A tyrosine, the only aromatic residue of the site, lies among aliphatic side chains, serines and acidic groups on a largely helical surface of the Hpt domain protein from Pseudoalteromonas. This protein is the target, and the binder is a nanobody of 124 residues. All structures and outcomes here are computed from predicted models of the interface, and none is measured.

Target sequence: MFNQTTVKQLEADVGKDVLGQLFAVFKSEATKLTEQIMAVTTLDNDAVRFSHSLKSCARSYGADQLGALAETLEAHAKNNDTAFFAERALLPEIHSATMAAIPIS

Starting nanobody: QVQLQESGGGLVQAGGSLRLSCAASGRTSSIKAMGWFRQAPGKEREFVAAVDWRSGDTYYADSVKGRFTISRDNAKNTVFLQMNSLKPEDTAVYYCAGQPVAYQYDSASLYIYWGKGTQVTVSS

Folding the sequences together gives this model.
């Protein structure tokens, strides 16, 4: 669920003591962005911005599956493609699985 | 651990300029972005400016664009905030902040390293 190269690099950068704080920040941010995406009713700048932010957040912490879904949602929002609403239905499940797999919880 | 120390604050007349500095020490290799936030009495802390440490890309709050410039000195792990055309509304404690994961620059919750702050007062 998490890219181990990314996780190892984060640990090397900040040390084990701080790594827990980082994943707590990730959990909070990914959850907030997921809620914001699920609340979207129109494909406006917010839909693009929230999807982009979730993609970037997820990939920075190595959550590649969540990042890949967010990238797809970002593309739909940019193209004003209503497939966004159908595909975001996967987000609660993938978000929940990602939170459960956080390597330091 | 990372320590951030601000300097350069003070009292200045409206229209004047100040330059803030923030020196980072300790485990500075963990810093991927640095920025400035400010908090006026009775107000919430607000984003001012940030710089991505690798790309050099800069980000500014709308209220300071064109007046403030953030810059860095990679050799000294130091970031500067040049503040021009200062207004009384710029009066605040200015905090230097750093984050080890740089994907969004204007959210205080993403910054885990914080300085003690330096007072900037702009008189009319």
């Amino acid at each position: 669920m998490f890219n181990q190269t990314t996780v190892k690099q984060l640990e090397a950068d900040v040390g084990k003591d701080v790594l827990g704080q980082l994943f707590a920040v990730f959990k909070s941010e990914a959850t907030k962005l997921t809620e914001q995406i699920m609340a979207v009713t129109t494909l406006d700048n917010d839909a693009v911005r929230f999807s982009h932010s979730l993609k970037s957040c997820a990939r920075s912490y190595g959550a590649d599956q969540l990042g890949a879904l967010a990238e797809t949602l970002e593309a739909h929002a940019k193209n004003n493609d209503t497939a966004f609403f159908a595909e975001r239905a996967l987000l609660p499940e993938i978000h929940s699985a990602t939170m459960a797999a956080i390597p330091i919880s | 651990q990372v320590q951030l120390q601000e300097s350069g604050g003070g009292l200045v007349q409206a229209g004047g300029s100040l330059r803030l500095s923030c020196a980072a020490s300790g485990r500075t290799s963990s810093i991927k972005a640095m920025g400035w936030f400010r908090q006026a009495p009775g107000k919430e802390r607000e984003f001012v400016a940030a710089v991505d440490w690798r790309s050099g890309d800069t980000y500014y709050a709308d209220s300071v664009k064109g007046r403030f410039t953030i810059s860095r000195d990679n050799a000294k792990n130091t970031v500067f905030l040049q503040m021009n055309s200062l207004k009384p509304e710029d009066t605040a404690v200015y905090y230097c902040a750093g984050q080890p994961v740089a994907y969004q620059y204007d959210s205080a919750s993403l910054y885990i390293y914080w300085g003690k702050g330096t007072q900037v007062t702009v008189s009319s």

Numbering runs sequentially along each chain and follows no antibody scheme. Every mutation is in the binder, and each step is made on and compared with the best design so far, called the reference.

In the starting binder, CDR1 residues R27, S30 and K32 meet the target's stretch from A12 to V14. In CDR3, P100 and V101 together cover target V14, L22 and Y61, Y103 rests against target S56 and C57, and S109 and L110 engage target E29.

## Step 1: positions 103, 104 and 107

The combination of Y103->W, Q104->A and S107->I is predicted to be helpful and becomes the reference. Where the tyrosine meets only target S56 and C57, the tryptophan also reaches E29, L33, S53 and S60. A104 gives up a faint contact with target S53, position 107 still only grazes target E29, and binder L110 eases away from that glutamate. The broad indole ring is the likeliest source of the gain, although the three mutations are not separated.

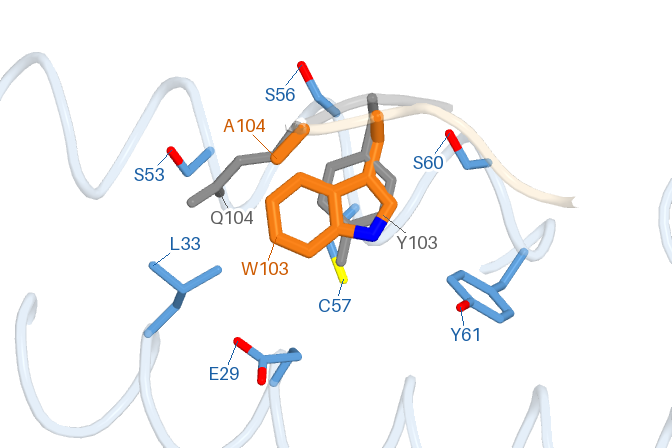
Y103->W and Q104->A near target E29, L33, S53, S56, C57, S60 and Y61, with old side chains in gray, new ones in orange and target residues in blue. Here and below, any dashes link polar atoms that lie close in one sampled model; the text counts only contacts that most of the models share.

## Step 2: positions 100 and 107

With P100->V and I107->R, predicted affinity is about unchanged, and the reference stands. Valine covers target V14 and L22 just as proline does. R107 forms a salt bridge with target E29, and binder L110 settles against the same residue. However, the arginine also comes close to the target's K32, whose positive charge may cancel the benefit.

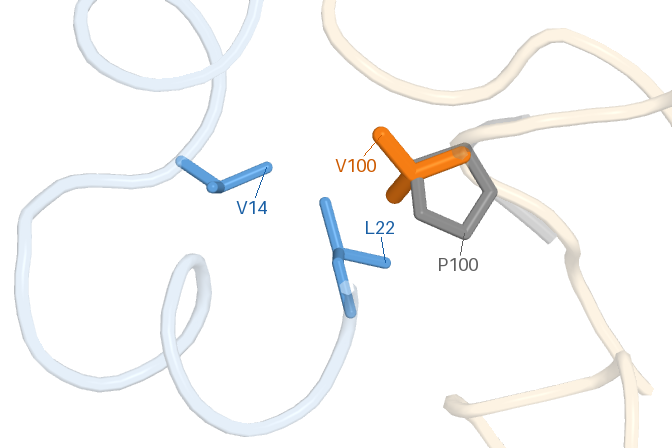
P100->V beside target V14 and L22.

## Step 3: positions 30, 112 and 113

Together, S30->Y, I112->N and Y113->L are computed to be unfavorable and are dropped. Y30 adds target V14 to the serine's contact with D13, but N112 leaves target Q21 and L22 for V18, and L113 loses a light touch on V14. Elsewhere, binder W103 gains a hydrogen bond and packing with target Y61, while binder K32 loses its salt bridge to D13 and V101 parts from L22 and Y61. Poorer coverage of the hydrophobic target residue L22 plausibly contributes to the loss.

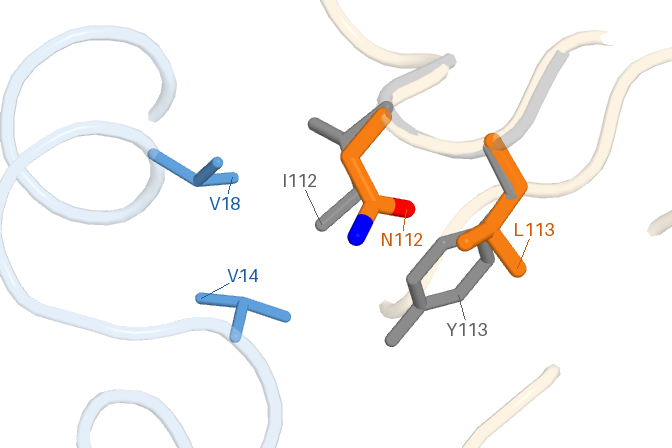
I112->N and Y113->L near target V14 and V18, with the old binder superposed on the new pose.

## Step 4: positions 27, 100 and 109

After R27->H, P100->M and S109->Y, predicted affinity falls sharply. In the reference, which is kept, R27 lies against target V14, P100 covers V14 and L22, and S109 hydrogen bonds to E29. The variant cannot be placed reliably on the target, so there are no new contacts to interpret. Crowding by the larger side chains at 100 and 109 is only a possibility.

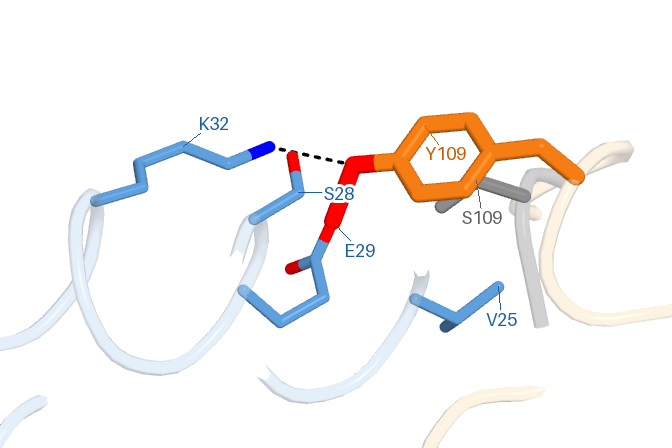
S109->Y with target V25, S28, E29 and K32.

## Step 5: position 113

On its own, Y113->K is predicted to be harmful and is not retained. The tyrosine only brushes target V14, and the lysine finds no lasting partner, but the neighboring binder residue I112 also loses its contact with target L22. This suggests that the aromatic ring helps position the end of CDR3 despite touching little of the target.

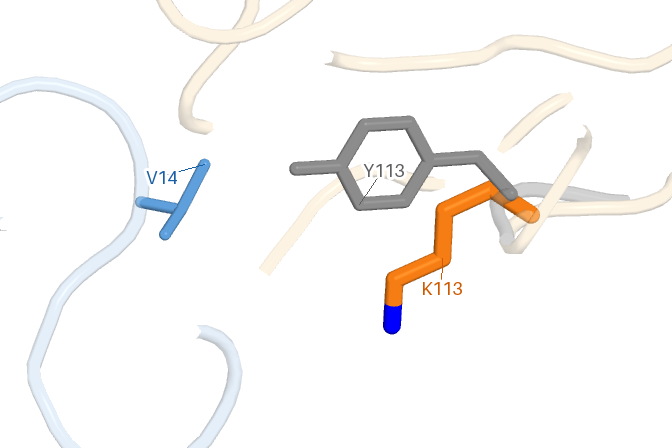
Y113->K near target V14.

## Step 6: positions 30 and 32

The pair S30->G and K32->R is predicted to be harmless but brings no gain, leaving the reference as it is. Arginine preserves the lysine's salt bridge to target D13, while glycine keeps only a trace of the serine's contact with that aspartate. Either positive side chain appears able to serve at binder position 32.

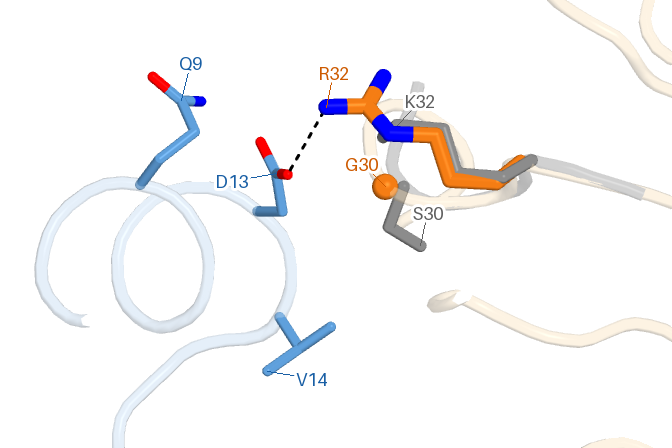
S30->G and K32->R beside target Q9, D13 and V14.

## Step 7: positions 30 and 110

Introducing S30->E and L110->F is computed to be strongly unfavorable, and neither is carried forward. Beforehand, S30 sits against target D13 and L110 skims target V25 and E29. Afterward, no dependable binding mode emerges. A glutamate could be repelled by D13, and a rigid phenyl ring might fit poorly where leucine lies, but neither idea can be checked against contacts.

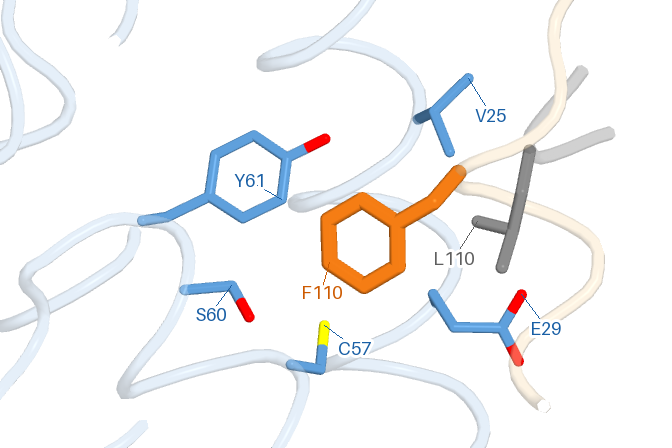
L110->F with target V25, E29, C57, S60 and Y61.

## Step 8: position 109

S109->H leaves predicted affinity roughly level, so the reference keeps its serine. Histidine maintains the hydrogen bond to target E29 and adds a contact with target V25, while binder Q1 comes to rest on target V18. The position can evidently house a polar ring, though the added contacts bring no clear advantage.

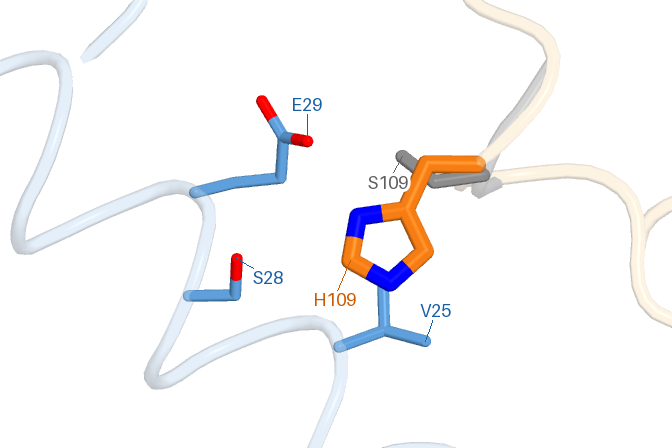
S109->H beside target V25, S28 and E29.

## Step 9: positions 30 and 101

S30->H with V101->H is predicted to be very harmful and is discarded. In the reference, S30 contacts target D13, and V101 nestles among target L22, S60 and Y61. The variant's placement is too uncertain to describe. A larger, polar imidazole probably suits the valine's mostly nonpolar surroundings badly, although the mutation at 30 may share responsibility.

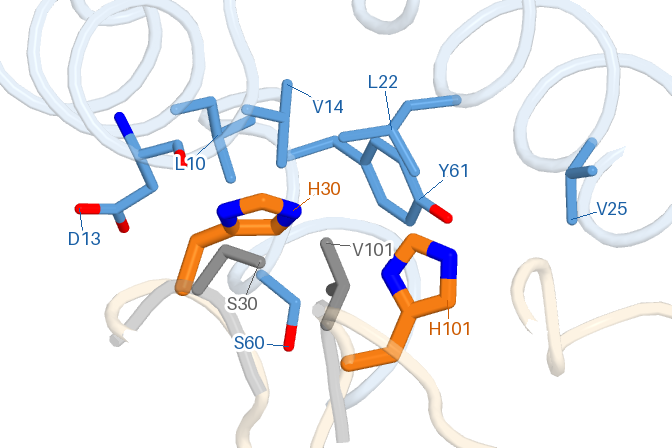
V101->H and S30->H overlaid on the earlier design's pose, near target L10, D13, V14, L22, V25, S60 and Y61.

## Step 10: positions 100, 103 and 107

Predicted affinity falls steeply with P100->L, W103->N and I107->K, and the reference is unchanged. The nanobody adopts a different pose, in which L100 leaves target V14 and L22 for E93 and I94 and makes a backbone hydrogen bond to Q65. N103 merely grazes target A68, and K107 has no persistent contact. Removing the indole may deprive the original pose of an anchor, and the new contacts do not appear to make up for it.

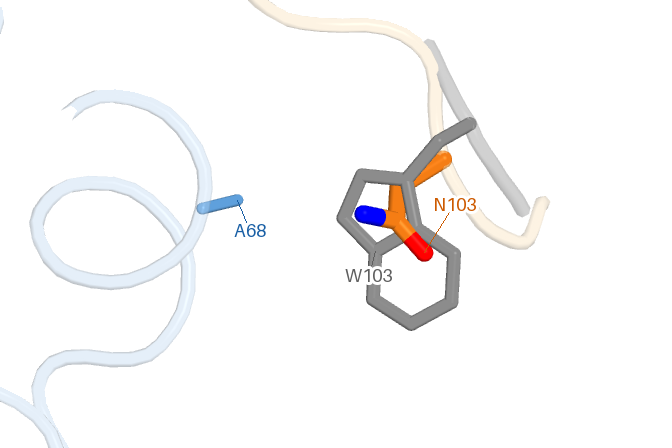
W103->N near target A68, with the old binder superposed on the new pose.

## Step 11: positions 55 and 100

Together, S55->G and P100->A are computed to be favorable, and both enter the reference. Position 55, in CDR2, makes no sustained contact with the target before or after. A100 keeps target L22 but releases V14, and binder L110 moves against target E29. Replacing the rigid proline may let CDR3 settle differently, or the glycine may act indirectly. The contacts do not clearly explain the gain.

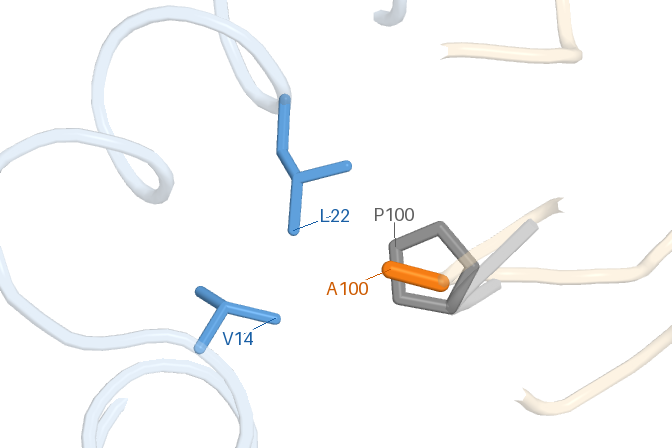
P100->A beside target V14 and L22.

## Step 12: positions 101 and 112

The pair V101->Q and I112->D is predicted to be severely harmful and is set aside. Both original side chains lie on target L22, with V101 also meeting S60 and Y61 and I112 also meeting Q21. No trustworthy complex is obtained for the variant. A likely reason is that burying an amide and a carboxylate against leucine would strip them of water without supplying polar partners.

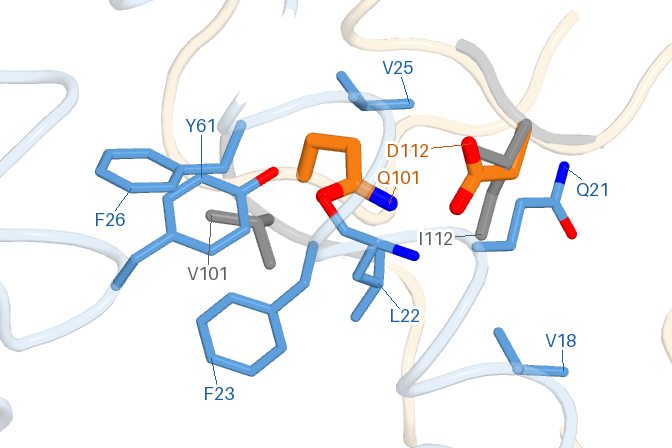
V101->Q and I112->D overlaid on the earlier design's pose, near target V18, Q21, L22, F23, V25, F26 and Y61.

## Step 13: position 27

With R27->Y alone, predicted affinity falls, so the arginine stays. R27 hydrogen bonds to the backbone of target A12 and D13 and leans on V14, whereas the tyrosine makes only glancing contact with A12 and D13. These target residues lie at the C-terminal end of a helix, where exposed carbonyl groups plausibly favor a flexible, positively charged donor.

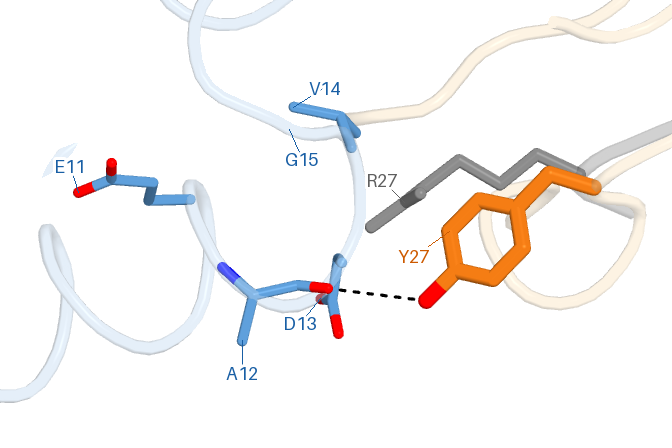
R27->Y beside target E11, A12, D13, V14 and G15.

## Step 14: position 109

With S109->N alone, predicted affinity rises, and the variant becomes the reference. Serine and asparagine both hydrogen bond to target E29, so the contacts do not account for the difference. The longer amide may reach the carboxylate with better geometry.

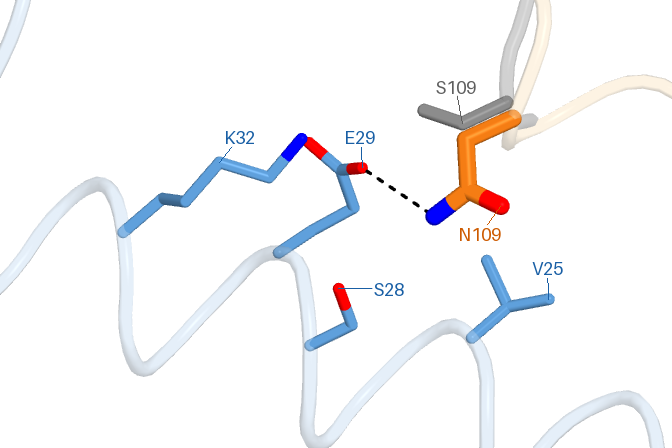
S109->N beside target V25, S28, E29 and K32.

## Step 15: positions 103, 104 and 112

The set W103->Y, A104->G and I112->N is computed to be highly unfavorable and is not adopted. Y103 gains a hydrogen bond to target E29 but no longer reaches L33 or S60, and binder N109 loses its own bond to E29. N112 retains only a slight touch on target L22 and none on Q21, while position 104 remains out of contact. Thinner nonpolar packing at both 103 and 112 probably outweighs the new bond.

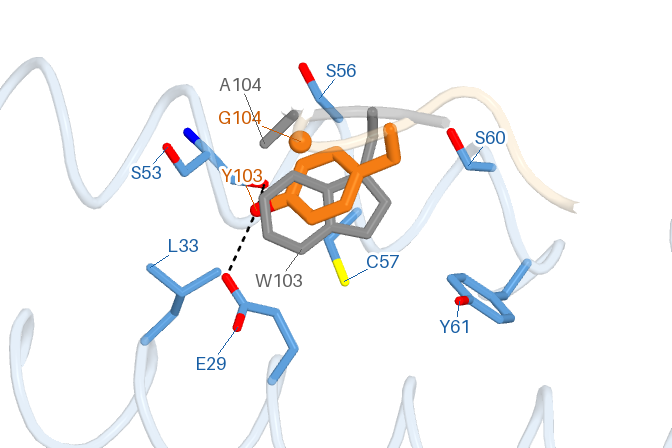
W103->Y and A104->G near target E29, L33, S53, S56, C57, S60 and Y61.

## Step 16: positions 27, 103 and 113

Combining R27->L, W103->Y and Y113->L is predicted to be very harmful, and the reference stands. The variant has no well-defined position on the target, so only the old contacts offer clues. A leucine side chain cannot reproduce the hydrogen bonds from R27 to the backbone of target A12 and D13, and tyrosine offers less surface than W103. Any support that Y113 gives to CDR3 may also be lost.

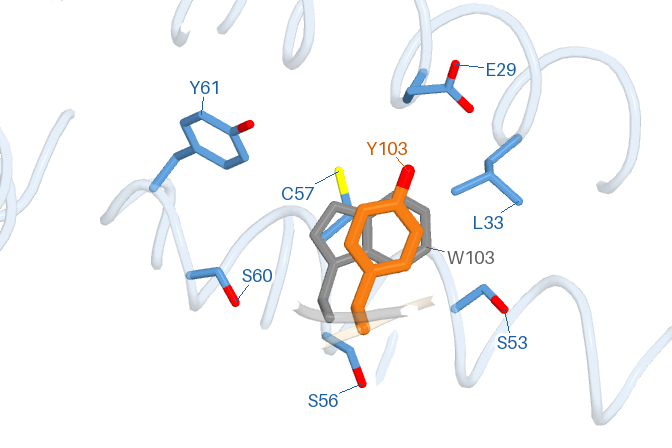
W103->Y overlaid on the earlier design's pose, among target E29, L33, S53, S56, C57, S60 and Y61.

## Step 17: positions 103 and 112

After W103->Y and I112->L, predicted affinity falls by a wide margin, and neither is kept. Leucine preserves the isoleucine's contacts with target Q21 and L22. Y103, however, retreats to target S56 and C57, and binder N109 again loses its hydrogen bond to target E29. This points toward the missing indole as the main cost, although an effect of the altered branching at 112 cannot be excluded.

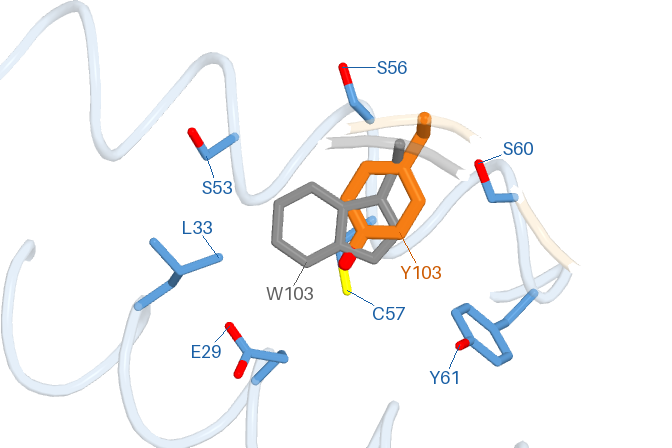
W103->Y with target E29, L33, S53, S56, C57, S60 and Y61.

## Step 18: positions 100, 103 and 109

A100->S, W103->Y and N109->R are jointly computed to be strongly unfavorable and are dropped. In the reference, A100 touches target L22, W103 spans the surface from E29 to S60, and N109 bonds to E29. Arginine could in principle pair with that glutamate, but the variant yields no reliable arrangement. The outcome agrees with the other replacements of W103 without isolating a cause.

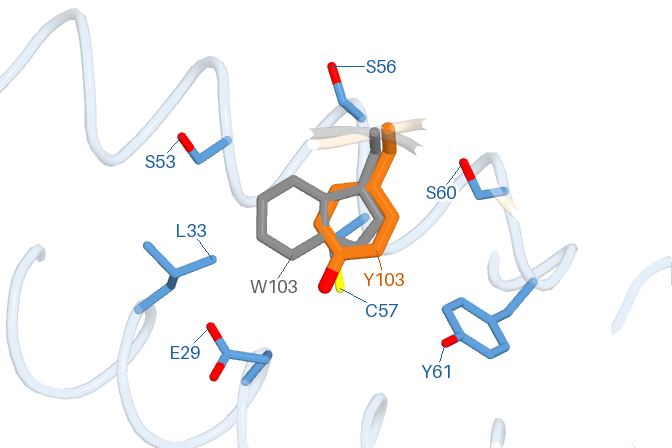
W103->Y placed on the earlier design's pose, near target E29, L33, S53, S56, C57, S60 and Y61.

## Step 19: positions 27, 100 and 109

The combination of R27->Y, A100->G and N109->E is predicted to be markedly harmful, leaving the reference in place. Unlike in step 13, Y27 hydrogen bonds to the backbone of target A12 and D13 and lies against D13 and V14. G100 hardly reaches target L22, and E109 loses the hydrogen bond to E29, only skimming it and V25, although binder L110 gains contact with V25. Repulsion between the two glutamates and loss of the alanine methyl group are plausible causes.

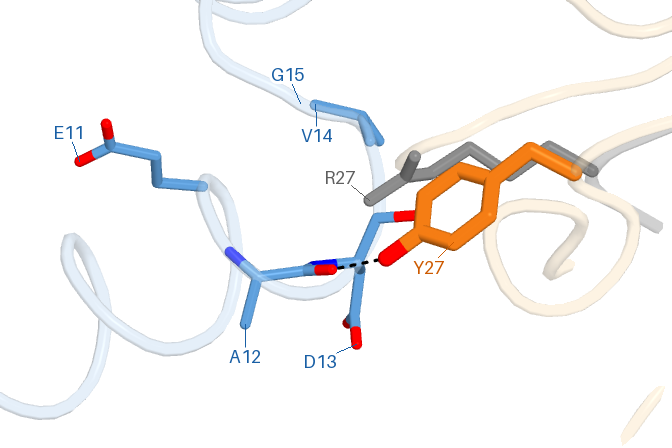
R27->Y near target E11, A12, D13, V14 and G15.

## The resulting design

The best design overall is the reference established in step 14, carrying S55->G, P100->A, Y103->W, Q104->A, S107->I and S109->N. Its predicted affinity is far above that of the starting nanobody, and its interface is modelled with confidence.

Final sequence: QVQLQESGGGLVQAGGSLRLSCAASGRTSSIKAMGWFRQAPGKEREFVAAVDWRGGDTYYADSVKGRFTISRDNAKNTVFLQMNSLKPEDTAVYYCAGQAVAWAYDIANLYIYWGKGTQVTVSS

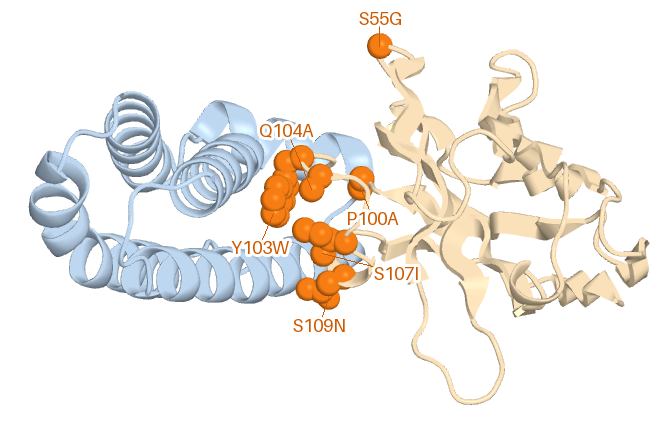
The whole final complex, with the target in pale blue, the binder in pale orange and side chains that differ from the start as orange spheres.

## What this target favors

The predictions favor a broad aromatic side chain at binder position 103, where tryptophan covers target E29, L33, S53, S56, C57 and S60. Every variant that replaces it fares far worse, though always in company with other mutations. Around target L22, they favor nonpolar side chains: valine at 101, isoleucine at 112 and a compact residue such as alanine at 100.

Polar contacts complete the modelled interface. Target E29 is best matched by a neutral hydrogen bond donor at 109, with asparagine ahead of serine and histidine about level with serine. Target D13 pairs with lysine or arginine at binder position 32, and the adjoining backbone suits arginine at 27 better than tyrosine.

The predictions argue against polar or charged residues at 101 and 112, and against acidic residues facing target D13 or E29, although that evidence comes from combined mutations. They also favor keeping binder Y113, whose replacement by lysine lowers predicted affinity even though it scarcely meets the target.